# Changing a nanobody against a Rubus argutus pentatricopeptide repeat-containing protein

The target is a pentatricopeptide repeat-containing protein from Rubus argutus.

Target sequence: MKDLDCKANTVTYNVLMQMFAESKSTDMVLKLKKEMDENEVEPNGNTYKVLISMYCAMGHWNNAYKFCREMIEEKCLKPSMPVYEMVLKQLRKAGQLRKHEELVETMVDRGFATRPLAV

Starting nanobody, numbered sequentially rather than by an antibody scheme: EVQLVESGGGLVQPGGSLRLSCAASGVTFGVIVMGWFRQAPGKGREFVATHAIVRGGARTNYADSVKGRFTISRDNAGNSVYLQMNSLRAEDTAVYYCLFVELSPDDPDGYDQYWGQGTQVTVSS

Computed backbone of the complex, before any changes:
């Protein structure tokens, strides 16, 4: 009975995704994320932390950026500062200055971060 | 507080079968994932099988090396998980650990993991 709680379903997917991410089974992690979406199980911040952290560890900046934008724009979830900074670091390492600025602008527009004024 | 007791390990010839069991006590909030991992000498702990309750029913997952040979199951009434191991090979020799994952009582987005003590499986002529 209690296993049907919507939060329990999200946590269950996050556990499985983390297990496969640690085993470097990227295909399985993506399969679980797709299944989660198809079954209307709501992802949370931990769901995106697993995805983004996995891709950042692999140096795959484009997938990390994609999931960070999905988190913000499609799911209306605020990335934690460590997750946001991790993606920005990957974009800088890859020379993706336009995407770096687009992410900063999105975070500012959503009220999740501020841009300091120049002196 | 939560205790896991594995049983069913032992010595078996190649091609043989064993059934591992793991019983949990002290679980209070609902087990969301049950599983089996194994560790061969000098290696890290490796995923074998999981059983999870998700929307749309139960989901089972297996490592590629055991698909078609091993079957994970749970009893209908409680917190016991089983691993039926058929067509055993020398490379299946390891200490097998059961895993239970329970929702955290203090964090609605969190979970707690519990591991058994391990049971030795040896596949040898």
């Amino acid at each position: 009975m209690k296993d049907l709680d919507c939060k329990a379903n999200t946590v269950t997917y996050n556990v499985l995704m983390q297990m496969f991410a640690e085993s470097k089974s990227t295909d399985m992690v993506l399969k679980l994320k797709k299944e989660m979406d198809e079954n209307e199980v709501e992802p949370n911040g931990n769901t995106y932390k697993v995805l983004i952290s996995m891709y950042c560890a692999m140096g795959h900046w484009n997938n990390a950026y994609k999931f960070c934008r999905e988190m913000i724009e499609e799911k209306c979830l605020k990335p934690s500062m460590p997750v946001y900074e991790m993606v920005l670091k990957q974009l800088r390492k890859a020379g993706q200055l336009r995407k770096h600025e687009e992410l900063v602008e999105t975070m500012v527009d959503r009220g999740f971060a501020t841009r300091p004024l120049a002196v | 507080e939560v205790q896991l007791v594995e049983s069913g390990g032992g010595l078996v010839q190649p091609g043989g079968s064993l059934r591992l069991s793991c019983a949990a006590s002290g679980v209070t909030f609902g087990v969301i994932v049950m599983g089996w991992f194994r560790q061969a000498p000098g290696k890290g702990r490796e995923f074998v099988a999981t059983h999870a309750i998700v929307r749309g029913g139960a989901r089972t997952n297996y490592a590629d090396s055991v698909k078609g040979r091993f079957t994970i199951s749970r009893d209908n009434a409680g917190n016991s998980v089983y691993l039926q191991m058929n067509s055993l090979r020398a490379e299946d020799t390891a200490v097998y650990y059961c895993l239970f994952v329970e929702l955290s009582p203090d964090d609605p987005d969190g979970y707690d993991q519990y591991w058994g003590q391990g049971t030795q499986v040896t596949v040898s002529s």

All structures and outcomes here are computed, not measured, with each change judged by how a structure prediction model scores the interface.

1. What does P108A, in the binder's CDR3, do to the starting design? It ranks about the same. Proline and alanine both only graze target K7 and V11, so there seems to be little at stake here. The starting design remains the parent, the best design so far and the basis for the next step.

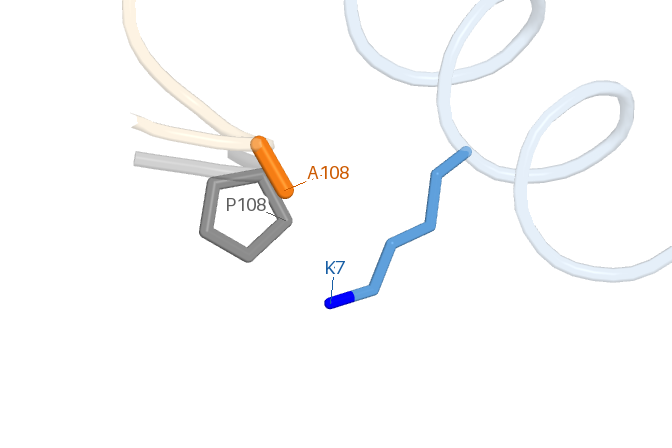
P108A beside target K7, with the old side chain in gray, the new one in orange and the target in blue. Throughout, dashed lines are the polar contacts of just the one model drawn; the discussion ignores those that don't recur across predictions.

2. How does A52Y, in CDR2, fare? It comes out ahead in the prediction and becomes the parent. Alanine rests against target L16, while tyrosine keeps that contact, reaches target T12 and hydrogen-bonds to target E35. A ring with a polar tip plausibly suits this spot, where a nonpolar surface borders an acid. Elsewhere, binder N61 meets target M28, and binder V33 loses touch with target V15.

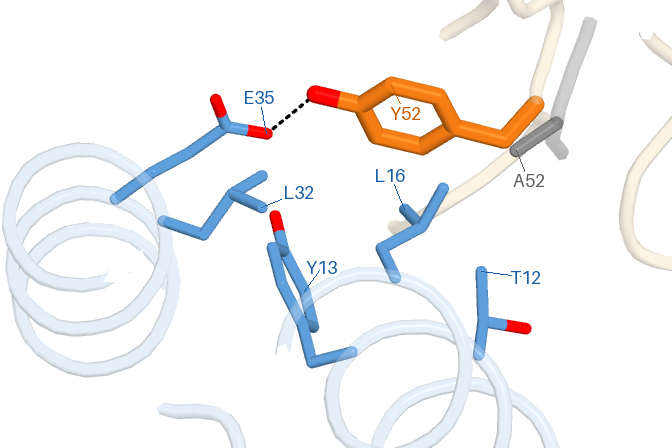
A52Y with target T12, Y13, L16, L32 and E35.

3. What happens when Y52R and R55N are made together in CDR2? The pair ranks worse and is dropped. Arginine 52 still lies against target T12 and L16, and forms a salt bridge with E35 in place of the hydrogen bond. Binder R55's backbone hydrogen bond to target N9 gives way to one from the asparagine, and binder R59 stops packing against target E35. The new arginine may compete with R59 for that acid, but the effects of the two changes cannot be separated.

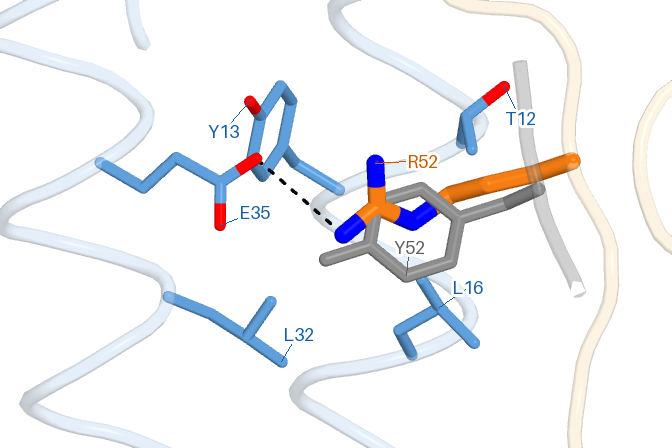
Y52R with target T12, Y13, L16, L32 and E35.

4. And I53T in CDR2, combined with Q113I in CDR3? This design is superior by the score, and both changes are carried forward. Isoleucine 53 only brushes target N9 and T12, and threonine makes no lasting contact. At position 113, a glutamine that hardly reaches target V15 becomes an isoleucine that sits against it. That nonpolar pairing makes chemical sense, though this step cannot assign the gain to either change.

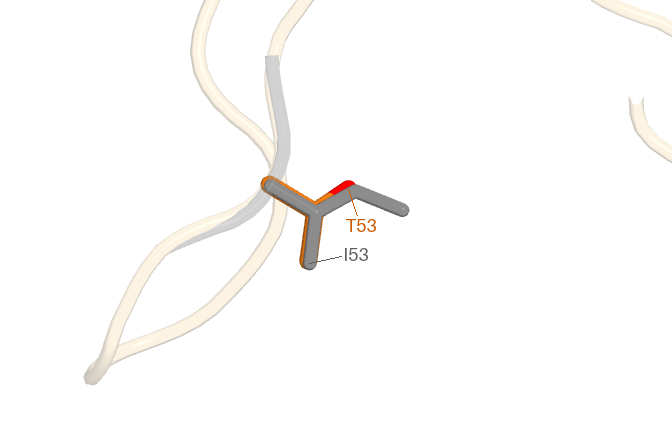
I53T, with no target residue near enough to be drawn.

5. Where does V33Q, in CDR1, leave the design? Far behind in the prediction, so the parent keeps its valine. Both side chains touch target L16, and the contacts alone do not explain the drop. One possibility is that glutamine's amide is costly to bury against a leucine, whose side chain offers it no hydrogen bond.

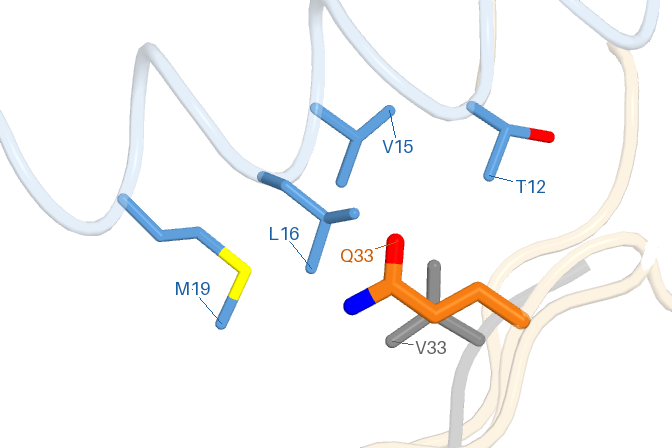
V33Q with target T12, V15, L16 and M19.

6. What is the effect of G57V, in CDR2? It is expected to help, and it joins the parent. Neither glycine nor valine stays in contact with the target, so no direct interaction accounts for the gain. Valine allows fewer backbone shapes and may steady the loop.

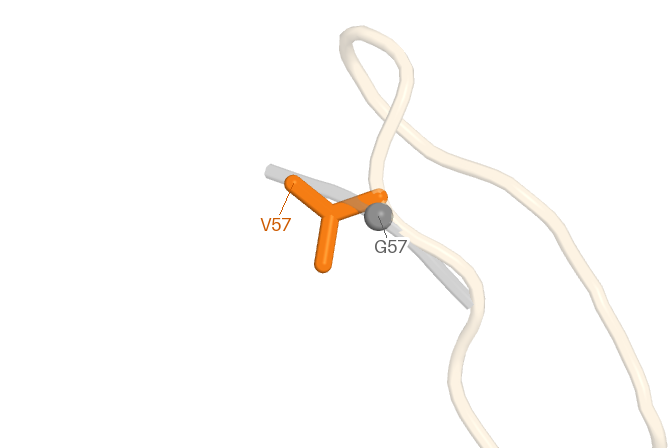
G57V, with no target residue close enough to show.

7. How does the design respond to Y52A and V57G, which restore two starting residues in CDR2? It ranks far worse, and the parent stands. Alanine 52 merely skims target T12 and L16 and has no hydrogen bond to E35, while position 57 stays out of contact. Binder V54, R59 and N61 also lose contacts with target N9, N39 and M28, respectively, although binder D109 gains a salt bridge to target K7. The result agrees with steps 2 and 6, where tyrosine and valine each improved the ranking separately.

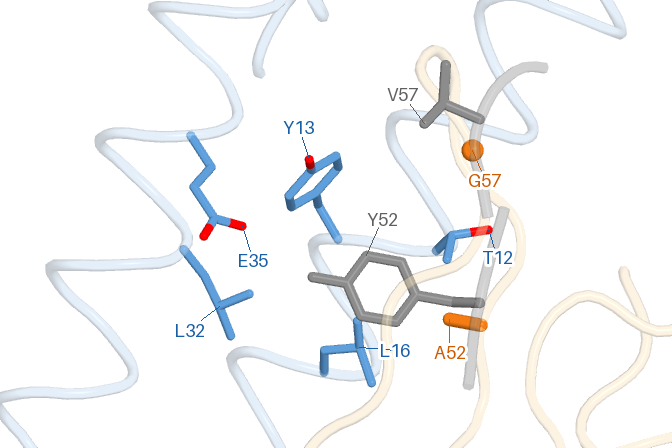
Y52A and V57G with target T12, Y13, L16, L32 and E35.

8. What comes of R55S, in CDR2? The prediction is about level, so the parent retains arginine. R55 leans on target N39 and hydrogen-bonds to its backbone. Serine gives up those contacts, but keeps the backbone hydrogen bond to target N9 and adds a side-chain bond to the same residue. The trade may be even, or the backbone interaction may be what matters most here.

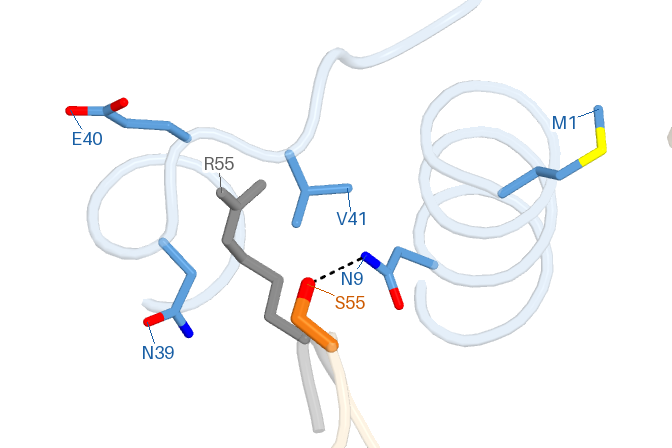
R55S with target M1, N9, N39, E40 and V41.

9. How does Y111L, in CDR3, compare with the parent? By the model it is less likely to bind, and it is set aside. Leucine touches target V11 and V15 just as tyrosine does, but binder L103 loses target A8 and binder I113 loses target V15. The larger ring may help hold its CDR3 neighbors against this helical surface.

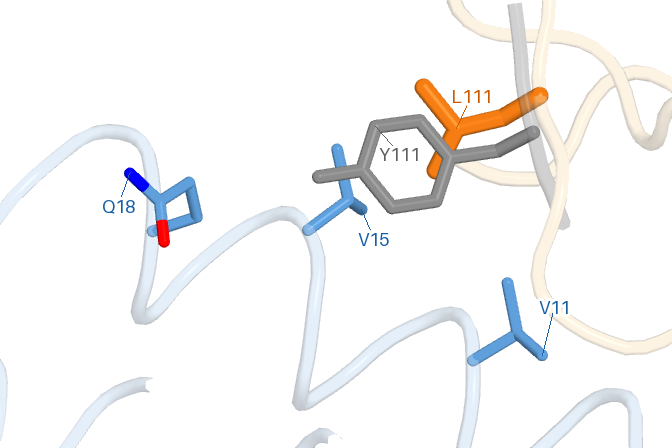
Y111L with target V11, V15 and Q18.

10. What about the adjacent CDR1 changes I32V and V33F? Together they are inferior by the score, and neither is kept. Valine 32 preserves isoleucine's contacts with target V11 and T12. Phenylalanine 33 extends beyond target L16 to V15 and M19, and binder L103 picks up target L4, but binder I113 loses target V15. The ring may crowd this patch, though I32V could also be responsible. Touching more of the target does not guarantee a better rank.

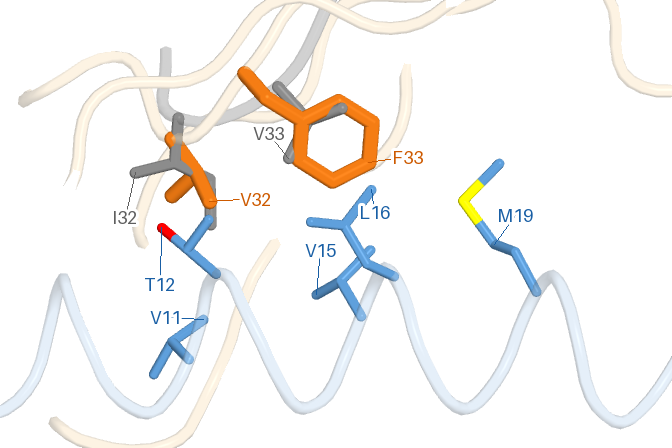
I32V and V33F with target V11, T12, V15, L16 and M19.

11. How does the model rate L99F, in CDR3? It is roughly tied with the parent, which stays as it is. Leucine scarcely reaches target M19, whereas phenylalanine settles against it. Aromatic rings often pair well with methionine, but this added contact brings no clear predicted benefit.

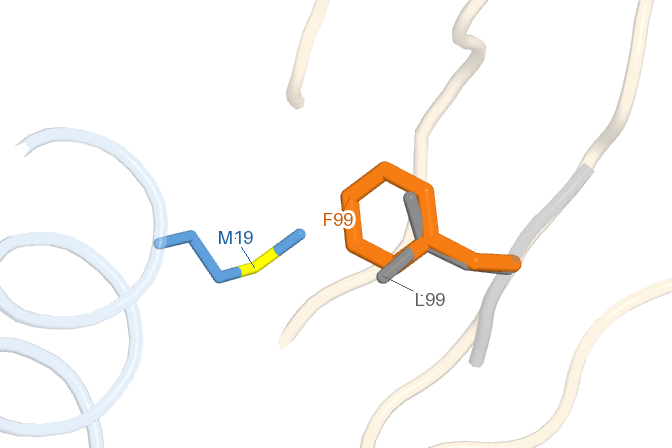
L99F beside target M19.

12. What follows from placing V54F and R55W in CDR2? The pair is expected to hurt badly and is discarded. Phenylalanine 54 keeps valine's contacts with target N9 and Y13 and adds N39 and V41. Tryptophan 55 lies against target C6, without arginine's hydrogen bonds to target N9 and N39. Binder R59 also loses its hydrogen bond to target N39, and binder N61 its contact with target M28. The bulky rings probably disturb the loop's polar network, although neither is tested alone.

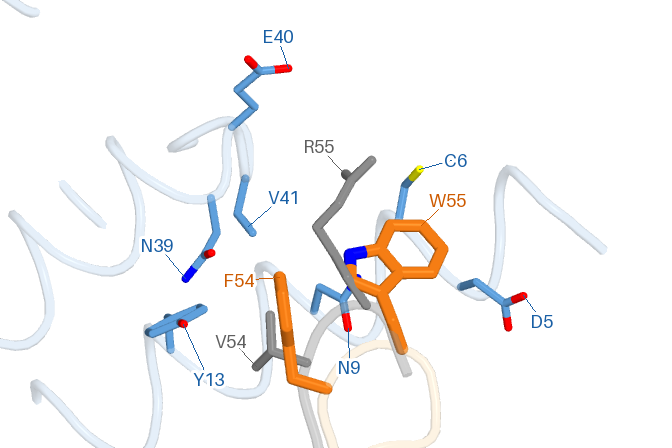
V54F and R55W with target residues including C6, N9, Y13, N39 and V41.

13. Where does Y52L, in CDR2, rank? Far below the parent, so tyrosine stays. Leucine still covers target T12 and L16 but cannot hydrogen-bond to E35. Binder R59 loses its salt bridge to that same acid, and binder K67 comes close to target K31, a like charge. Nonpolar packing alone appears insufficient at position 52.

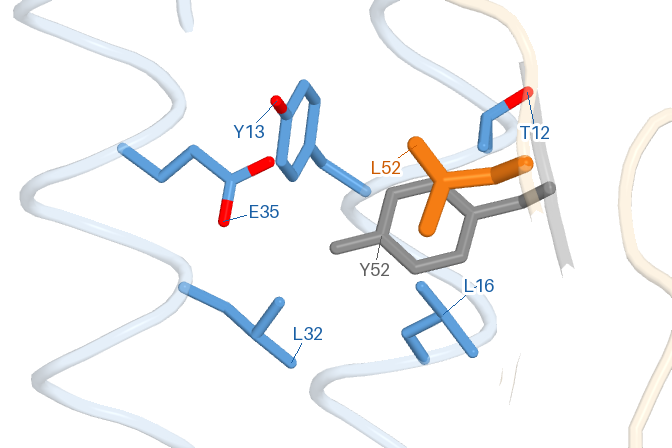
Y52L with target T12, Y13, L16, L32 and E35.

14. And Y52W at the same position? It comes out behind in the prediction and is not adopted. Tryptophan keeps target T12 and L16 and adds L32, but the hydrogen bond to E35 is gone. Target N9 also loses its packing with binder V54 and its backbone hydrogen bond with binder R55. Taken with the alanine, arginine and leucine designs, this suggests that the site favors tyrosine's particular combination of ring size and hydroxyl.

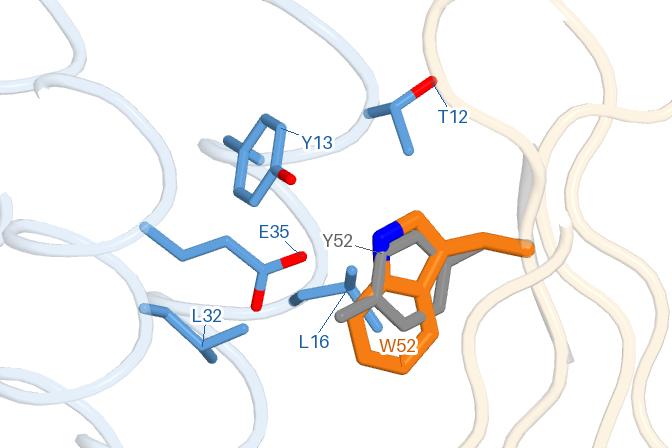
Y52W with target T12, Y13, L16, L32 and E35.

15. What does I113S do in CDR3? It leaves the ranking about where it was, and the parent keeps isoleucine. Serine gives up the packing against target V15 and makes no consistent contact of its own. That packing therefore looks dispensable, and the gain in step 4 may owe something to I53T or to removing glutamine, though neither explanation is established.

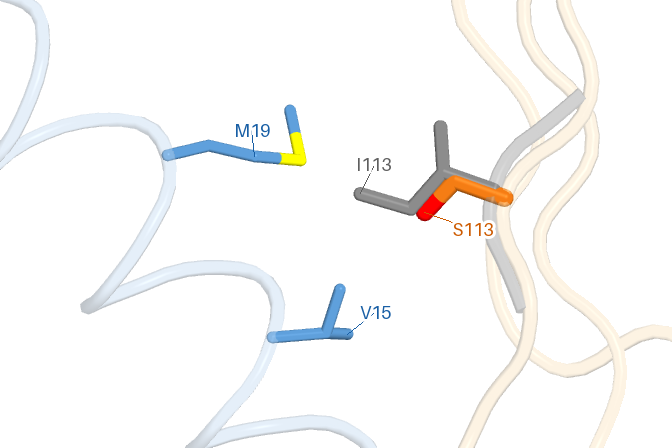
I113S with target V15 and M19.

The best design overall is the parent reached in step 6, which carries A52Y, I53T, G57V and Q113I. It ranks far better than the start, and the model is confident in its predicted interface.

Final sequence: EVQLVESGGGLVQPGGSLRLSCAASGVTFGVIVMGWFRQAPGKGREFVATHYTVRGVARTNYADSVKGRFTISRDNAGNSVYLQMNSLRAEDTAVYYCLFVELSPDDPDGYDIYWGQGTQVTVSS

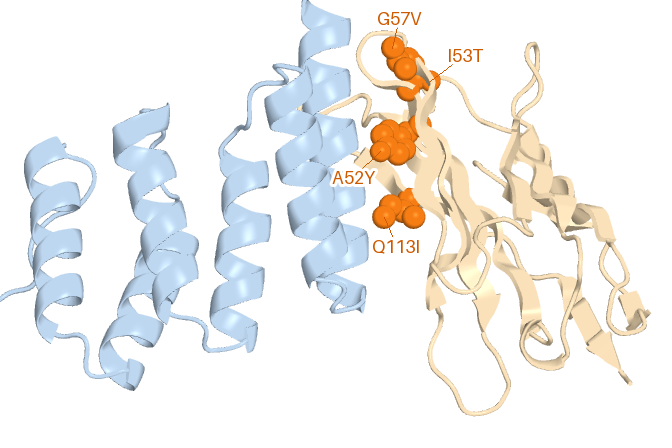
The whole final complex, with the target in pale blue, the binder in pale orange and the side chains that differ from the start as orange spheres.

Against this target, the predictions favor a binder that covers the helical surface around V11, T12, V15 and L16 with mostly nonpolar side chains and offers polar partners to N9, E35 and N39. The clearest preference is for tyrosine at binder position 52, which joins packing on target T12 and L16 with a hydrogen bond to E35. Binder R59 pairs with target E35 and N39, and binder position 55 bonds to target N9, with arginine and serine ranking alike.

Binder I32, V33, V54, V101, L103 and Y111 supply much of the packing, with compact valine favored at 33 and tyrosine over leucine at 111. Binder F47, T50 and N61 also touch the target but are never varied. Valine is preferred to glycine at binder position 57 despite making no steady contact, while positions 99, 108 and 113 show some tolerance.

The predictions argue against glutamine at binder position 33, against replacing Y52, and against the paired changes that bring large rings to 33 or to 54 and 55. Extra contact seems to be worth little when it comes at the expense of the hydrogen bonds and packing around it.